Biochemist: The target is the cellobiose-specific IIA component of a bacterial PTS system: MTNQRIEHSMKILLLAGDARAKCMEALSAISNQEIDYAKKLLNEAQEIITNAHKVQTEIIQEEICKEYNEYSLLFSHAQDTLMTICSEINIAKQLIKIFTQYNQRLCELEKVHI

The starting minibinder has 70 residues: GLEEKFEELEAAAEEVEERGGSREAIEELLSKFDEAFDYIFENVKDPEEQKKLYREAAEILYEAVKEYFQ

Predicted starting complex, target first:
């Protein structure tokens, strides 16, 4: 009865991992001043998150339709992991904005000192 | 390091089987999975190795829990 729920929960965890890998790669790109590449990676991470949310919605609708109300530690954990990684991606987007502002100020200071 | 995190994860998986899928054993397994998951992303730099490792950790988790929801 719960095999599909287990498999969907594992799918959410794997998708969350894939999105996190893209996010970490984007942060590395920021540190290397490859901002356009970092933005591309964060967009890809966001697409993966969107797919994970679709899987989450399928589980919720299946629970309602099957009259199955048993709390799942695995599913709840997968949802928490997904939301944590969503938050990391949102922070990475803000880091791009912060880096861009400070990098522009550094460029202006270097022009004054030439 | 990484070997220790996987050893702890595998031990937690064995405890789930030994305790018949008890809630406490599953919670400990999920905790050890999170530790391995976070360690991989914090300490492994190669994206392909990251993907291999967190998928291996996920497989250990899956194999431990699938028998209690048949």

Where do they meet?

Structural biologist: The binder's second and third helices cover a helical target surface that includes Met10, Leu14, Asp18, Arg20, Leu73 and His77. All structures and binding effects here are computed, not measured.

Biochemist: In the binder's second helix, Arg23 touches target Leu73 and Asp34 hydrogen-bonds to target His77. Is binding looser after changing Arg23 to Lys and Asp34 to Phe?

Structural biologist: Yes, predicted binding is far looser, and no reliable pose emerges. Lysine keeps the charge, so I suspect the lost hydrogen bond, though neither change is isolated.

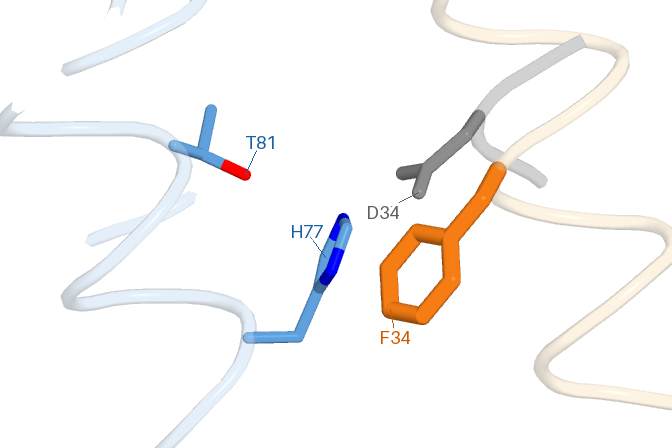
Asp34 to Phe near target His77 and Thr81, with the old side chain gray, the new one orange and target residues blue. Dashes in these pictures mark polar contacts in a single prediction; some don't hold up in repeat predictions, and the text doesn't count them.

Biochemist: Leu30 rests against target Leu73 and His77, while third-helix Lys51 grazes target Asp18. Would binding suffer with Leu30 to Phe and Lys51 to Arg?

Structural biologist: Yes, it is predicted to suffer. Phe30 adds target Leu74 and Arg51 forms a salt bridge with Asp18, while binder Phe41 loses target Met24. These contacts don't clearly explain the decline.

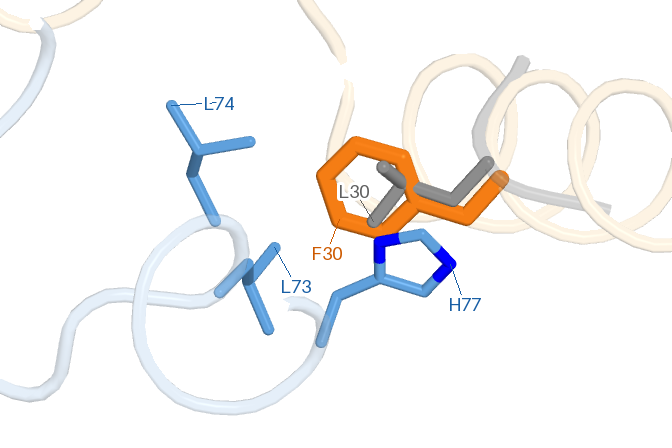
Leu30 to Phe beside target Leu73, Leu74 and His77.

Biochemist: Second-helix Phe41 covers target Gly17, Arg20, Ala21 and Met24. Lys66 brushes target Asn3 and Ile6, and Gln70 has no lasting partner. Is it favourable to change Phe41 to Ile, Lys66 to Leu and Gln70 to Phe?

Structural biologist: No, the prediction is strongly unfavourable, and the binder cannot be placed with confidence. Branched isoleucine may be a poor substitute for that broad ring.

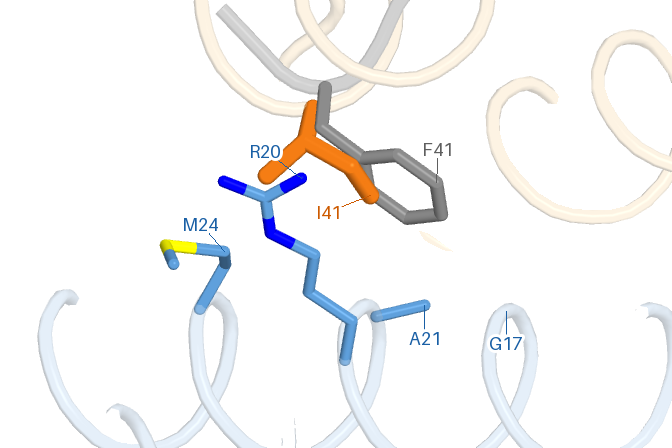
Phe41 to Ile with target Gly17, Arg20, Ala21 and Met24.

Biochemist: At two of those same positions, what follows from Phe41 to Tyr and Lys66 to Arg?

Structural biologist: Modelled binding becomes much weaker. Tyr41 keeps target Arg20 and Met24 but loses Gly17 and Ala21, and Arg66 only skims target Ile6. The added hydroxyl may keep the ring from settling over those small residues.

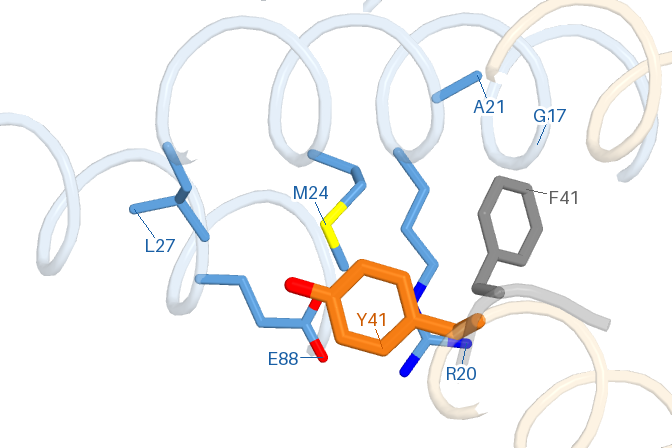
Phe41 to Tyr with target Gly17, Arg20, Ala21 and Met24.

Biochemist: Third-helix Pro47 touches target Glu25. In the tail, Phe69 lies on target Ile6 and Gln70 is free. Is the target held less tightly after Pro47 to Ser, Phe69 to Glu and Gln70 to Asn?

Structural biologist: No, more tightly in the prediction, so this candidate becomes the baseline. Ser47 hydrogen-bonds to Glu25. Glu69 grazes target Thr2 and Ile6, and Asn70 grazes target Arg5, Tyr71 and Ser72. The new bond or the more polar tail could be responsible.

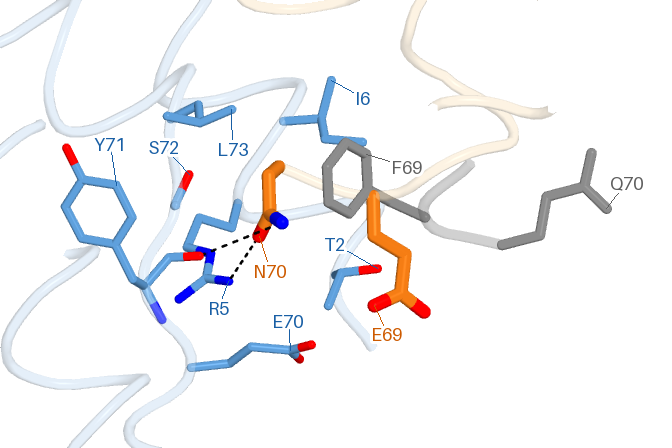
Phe69 to Glu and Gln70 to Asn near target Thr2, Arg5, Ile6, Tyr71 and Ser72.

Biochemist: Leu30 meets target Leu73 and His77. On the third helix, Arg55 pairs with target Asp18, and Tyr62 covers target Ile6, Glu7 and Met10. Would Leu30 to Gly, Arg55 to Asn and Tyr62 to Trp hurt binding?

Structural biologist: Yes, predicted binding suffers badly, with no dependable pose. Glycine removes packing and can loosen a helix, asparagine lacks the charge, and tryptophan adds bulk. Any could contribute.

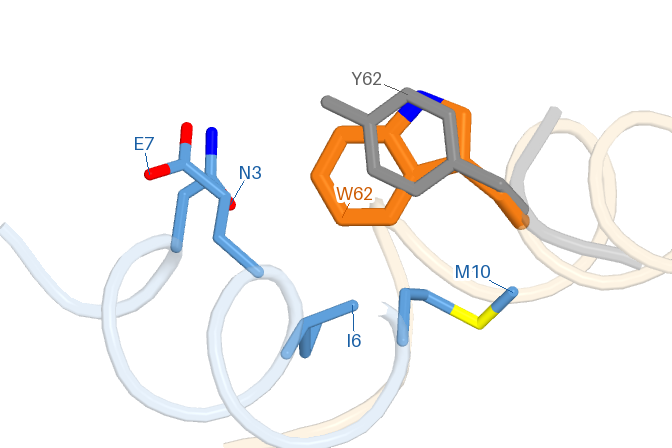
Tyr62 to Trp near target Ile6, Glu7 and Met10.

Biochemist: With Arg55 bridging to target Asp18 and Glu69 grazing target Thr2 and Ile6, are Arg55 to His and Glu69 to Asp favourable?

Structural biologist: They are predicted to be about neutral, so the baseline stays. His55 hydrogen-bonds to Asp18 and touches target Leu14, while Asp69 pairs with target Arg5. One salt bridge may offset the loss of another.

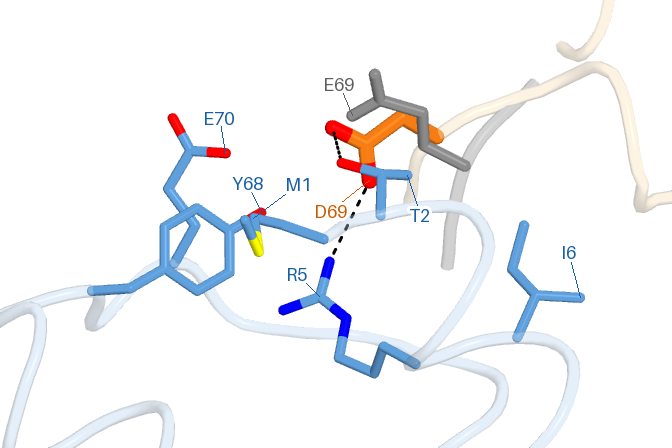
Glu69 to Asp near target Thr2, Arg5 and Ile6.

Biochemist: What comes of Leu30 to Ile, Phe41 to Ala and Ser47 to Gly? On the target, the old residues meet Leu73 and His77, the patch around Ala21, and Glu25, respectively.

Structural biologist: Computed binding becomes far weaker. Ile30 keeps its partners, but Ala41 reaches only target Arg20 and Gly47 loses Glu25. Binder Tyr54 also loses hydrogen bonds to the target backbone. The smaller side chains probably leave this end poorly supported.

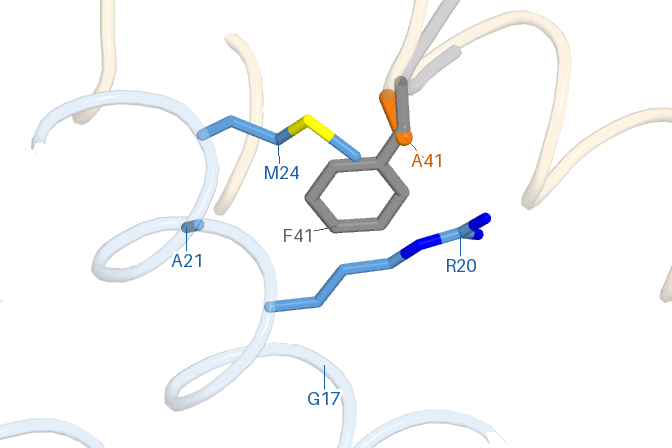
Phe41 to Ala with target Gly17, Arg20, Ala21 and Met24.

Biochemist: Leu30 sits on target Leu73 and His77, Lys51 now touches target Ala21, and Glu69 skims target Thr2 and Ile6. Is binding looser after Leu30 to Met, Lys51 to Ile and Glu69 to Tyr?

Structural biologist: Yes, much looser in the prediction. Met30 adds target Leu74, Ile51 keeps Ala21, and Tyr69 shifts to target Glu70 and Tyr71. Binder Tyr54 loses its bond to target Gly17. Replacing charged side chains with greasier ones may be costly, but the contacts hardly explain so large a drop.

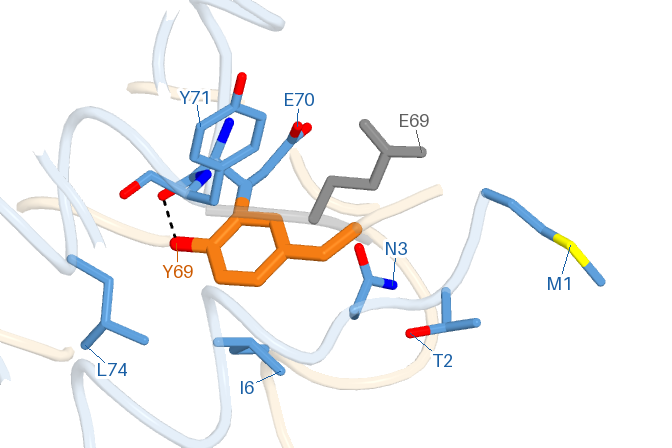
Glu69 to Tyr near target Thr2, Ile6, Glu70 and Tyr71.

Biochemist: Along the second helix, Ile26 touches target Leu73, Phe33 target Leu13, and Phe37 target Gly17, Arg20 and Ile85. Would binding suffer with Ile26 to Phe, Phe33 to Gln and Phe37 to Ile?

Structural biologist: Yes, severely, as modelled. Gln33 only brushes target His77, and Ile37 scarcely reaches Arg20. Phe26 keeps Leu73, but binder Arg23, Glu27 and Leu30 all lose it, suggesting that the helix sits less snugly.

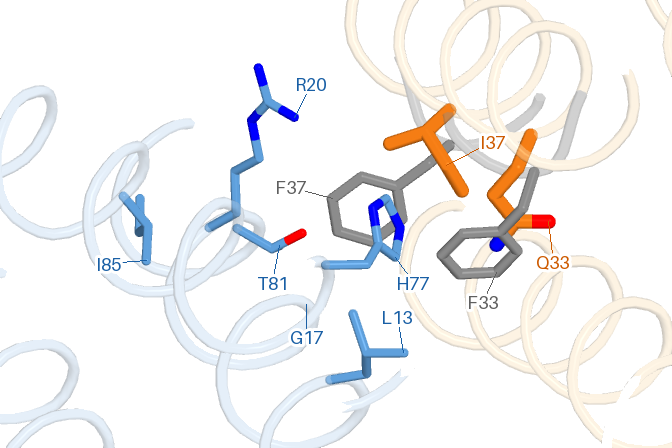
Phe37 to Ile and Phe33 to Gln near target Leu13, Gly17, Arg20, His77 and Ile85.

Biochemist: Asp38 forms a salt bridge with target Arg20. Tyr54 lies over target Leu14, Gly17 and Asp18, hydrogen-bonding to the latter two. Are Asp38 to Trp and Tyr54 to Arg favourable?

Structural biologist: Neither favourable nor harmful, by prediction. Trp38 lies against target Arg20 and Ile85, which binder Phe37 loses, and Arg54 pairs with Asp18. Gains and losses seem to cancel.

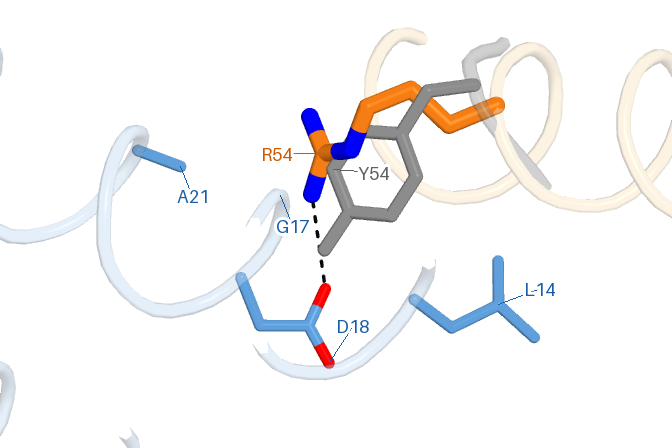
Tyr54 to Arg with target Leu14, Gly17 and Asp18.

Biochemist: The baseline keeps those Tyr54 bonds, and its tail lightly touches the target around Thr2 and Tyr71. What is the effect of Tyr54 to Phe, Glu69 to Gln and Asn70 to Tyr?

Structural biologist: Expected binding is essentially unchanged. Phe54 keeps the packing without the hydrogen bonds, Gln69 bonds to Thr2, and Tyr70 reaches target Leu73. Either the hydroxyl is dispensable or the tail compensates.

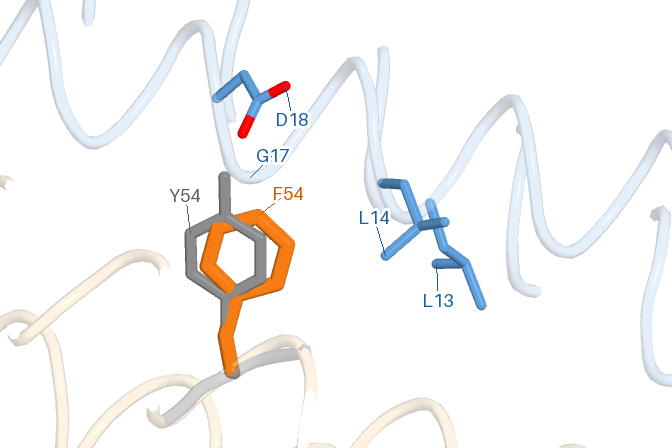
Tyr54 to Phe with target Leu13, Leu14, Gly17 and Asp18.

Biochemist: Phe33 touches target Leu13, and third-helix Ala58 just reaches target Met10 and Leu14. Is the target held less tightly after Phe33 to Val and Ala58 to Leu?

Structural biologist: No, about equally tightly in the prediction, so neither is kept. Val33 has no steady partner, while Leu58 nestles against Met10, Leu13 and Leu14. Packing gained on one helix may balance packing lost on the other.

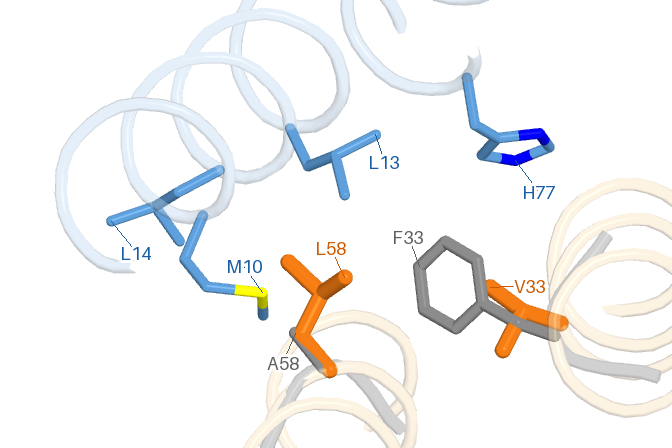
Ala58 to Leu and Phe33 to Val near target Met10, Leu13, Leu14 and His77.

Biochemist: Would binding suffer if Ala58 to Leu came with Phe37 to Met, replacing the ring on target Gly17, Arg20 and Ile85?

Structural biologist: No, predicted binding actually improves, and both changes enter the baseline. Met37 moves to target Thr81, and Leu58 again meets target Met10, Leu13 and Leu14. Leucine plausibly fills a hydrophobic gap while flexible methionine adapts nearby, but neither is tested alone.

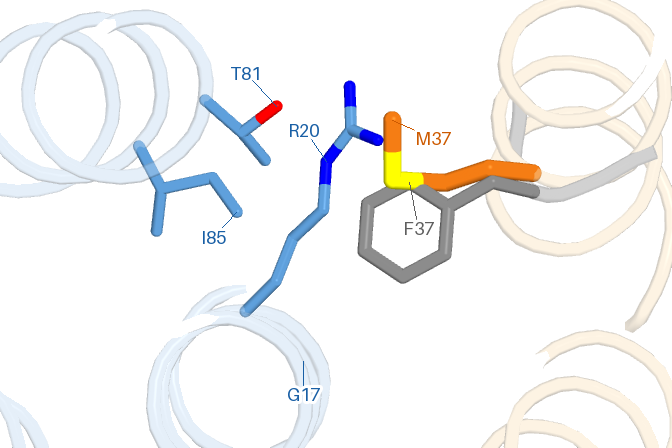
Phe37 to Met with target Gly17, Arg20, Thr81 and Ile85.

Biochemist: First-helix Glu14 and loop residue Lys45 make no lasting target contact, while Lys51 touches target Asp18 and Ala21. What follows from Glu14 to Arg, Lys45 to Glu and Lys51 to Arg? Are they favourable?

Structural biologist: They are computed to be roughly neutral. Binder Arg14 and Glu45 stay unengaged, and Arg51 keeps Ala21 and pairs with Asp18. That bridge may add little because binder Arg55 already supplies one.

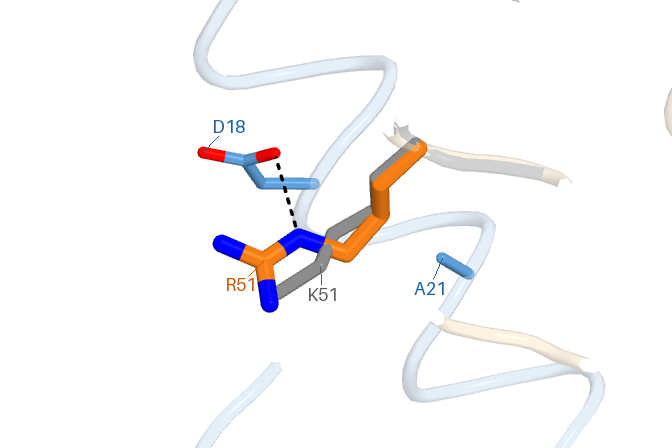
Lys51 to Arg beside target Asp18 and Ala21.

Biochemist: Arg23 and Leu30 share target Leu73, and Leu30 also meets target His77. What is the consequence of Arg23 to Glu and Leu30 to Phe?

Structural biologist: Practically none for predicted binding, so the baseline stands. Glu23 still touches Leu73, and Phe30 adds target Leu74. Position 23 apparently needs no positive charge to lie against a leucine.

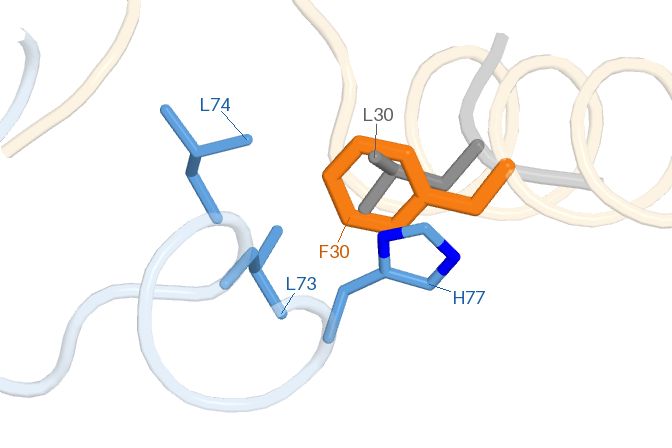
Leu30 to Phe with target Leu73, Leu74 and His77.

Biochemist: Which candidate is best overall?

Structural biologist: The one carrying Phe37 to Met, Pro47 to Ser, Ala58 to Leu, Phe69 to Glu and Gln70 to Asn. It has a confidently modelled interface and is predicted to bind far better than the start.

Its sequence is: GLEEKFEELEAAAEEVEERGGSREAIEELLSKFDEAMDYIFENVKDSEEQKKLYREALEILYEAVKEYEN

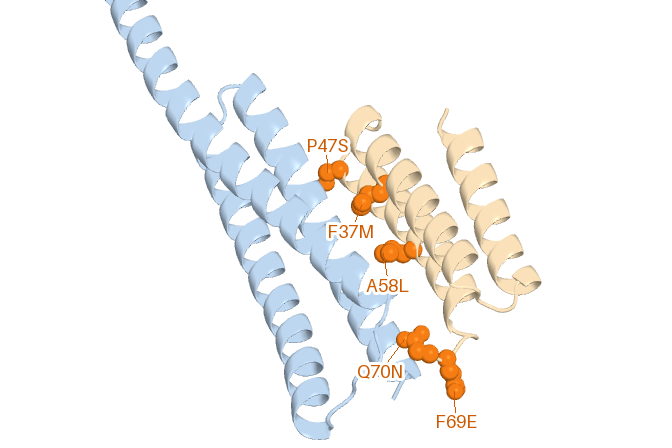
The whole final complex, with the target pale blue, the binder pale orange and side chains that differ from the start as orange spheres.

Biochemist: What does this target want from a binder?

Structural biologist: The predictions favour a hydrophobic centre. Binder Leu58, Leu61 and Tyr62 gather around target Met10, Ile26 and Leu30 cover target Leu73, Met37 meets target Thr81, and Phe41 lies over target Gly17 and Ala21.

Around it they favour polar partners: Asp34 for target His77, Arg55 for target Asp18, Ser47 near target Glu25, and a polar residue at binder position 69. Asp38 and Tyr54 also contact the target, but tolerate replacements that keep them engaged.

They argue against replacing Phe41, putting a ring at 34, stripping position 30 to glycine, or loosening the second helix from target Leu73, although each warning rests on candidates with several changes.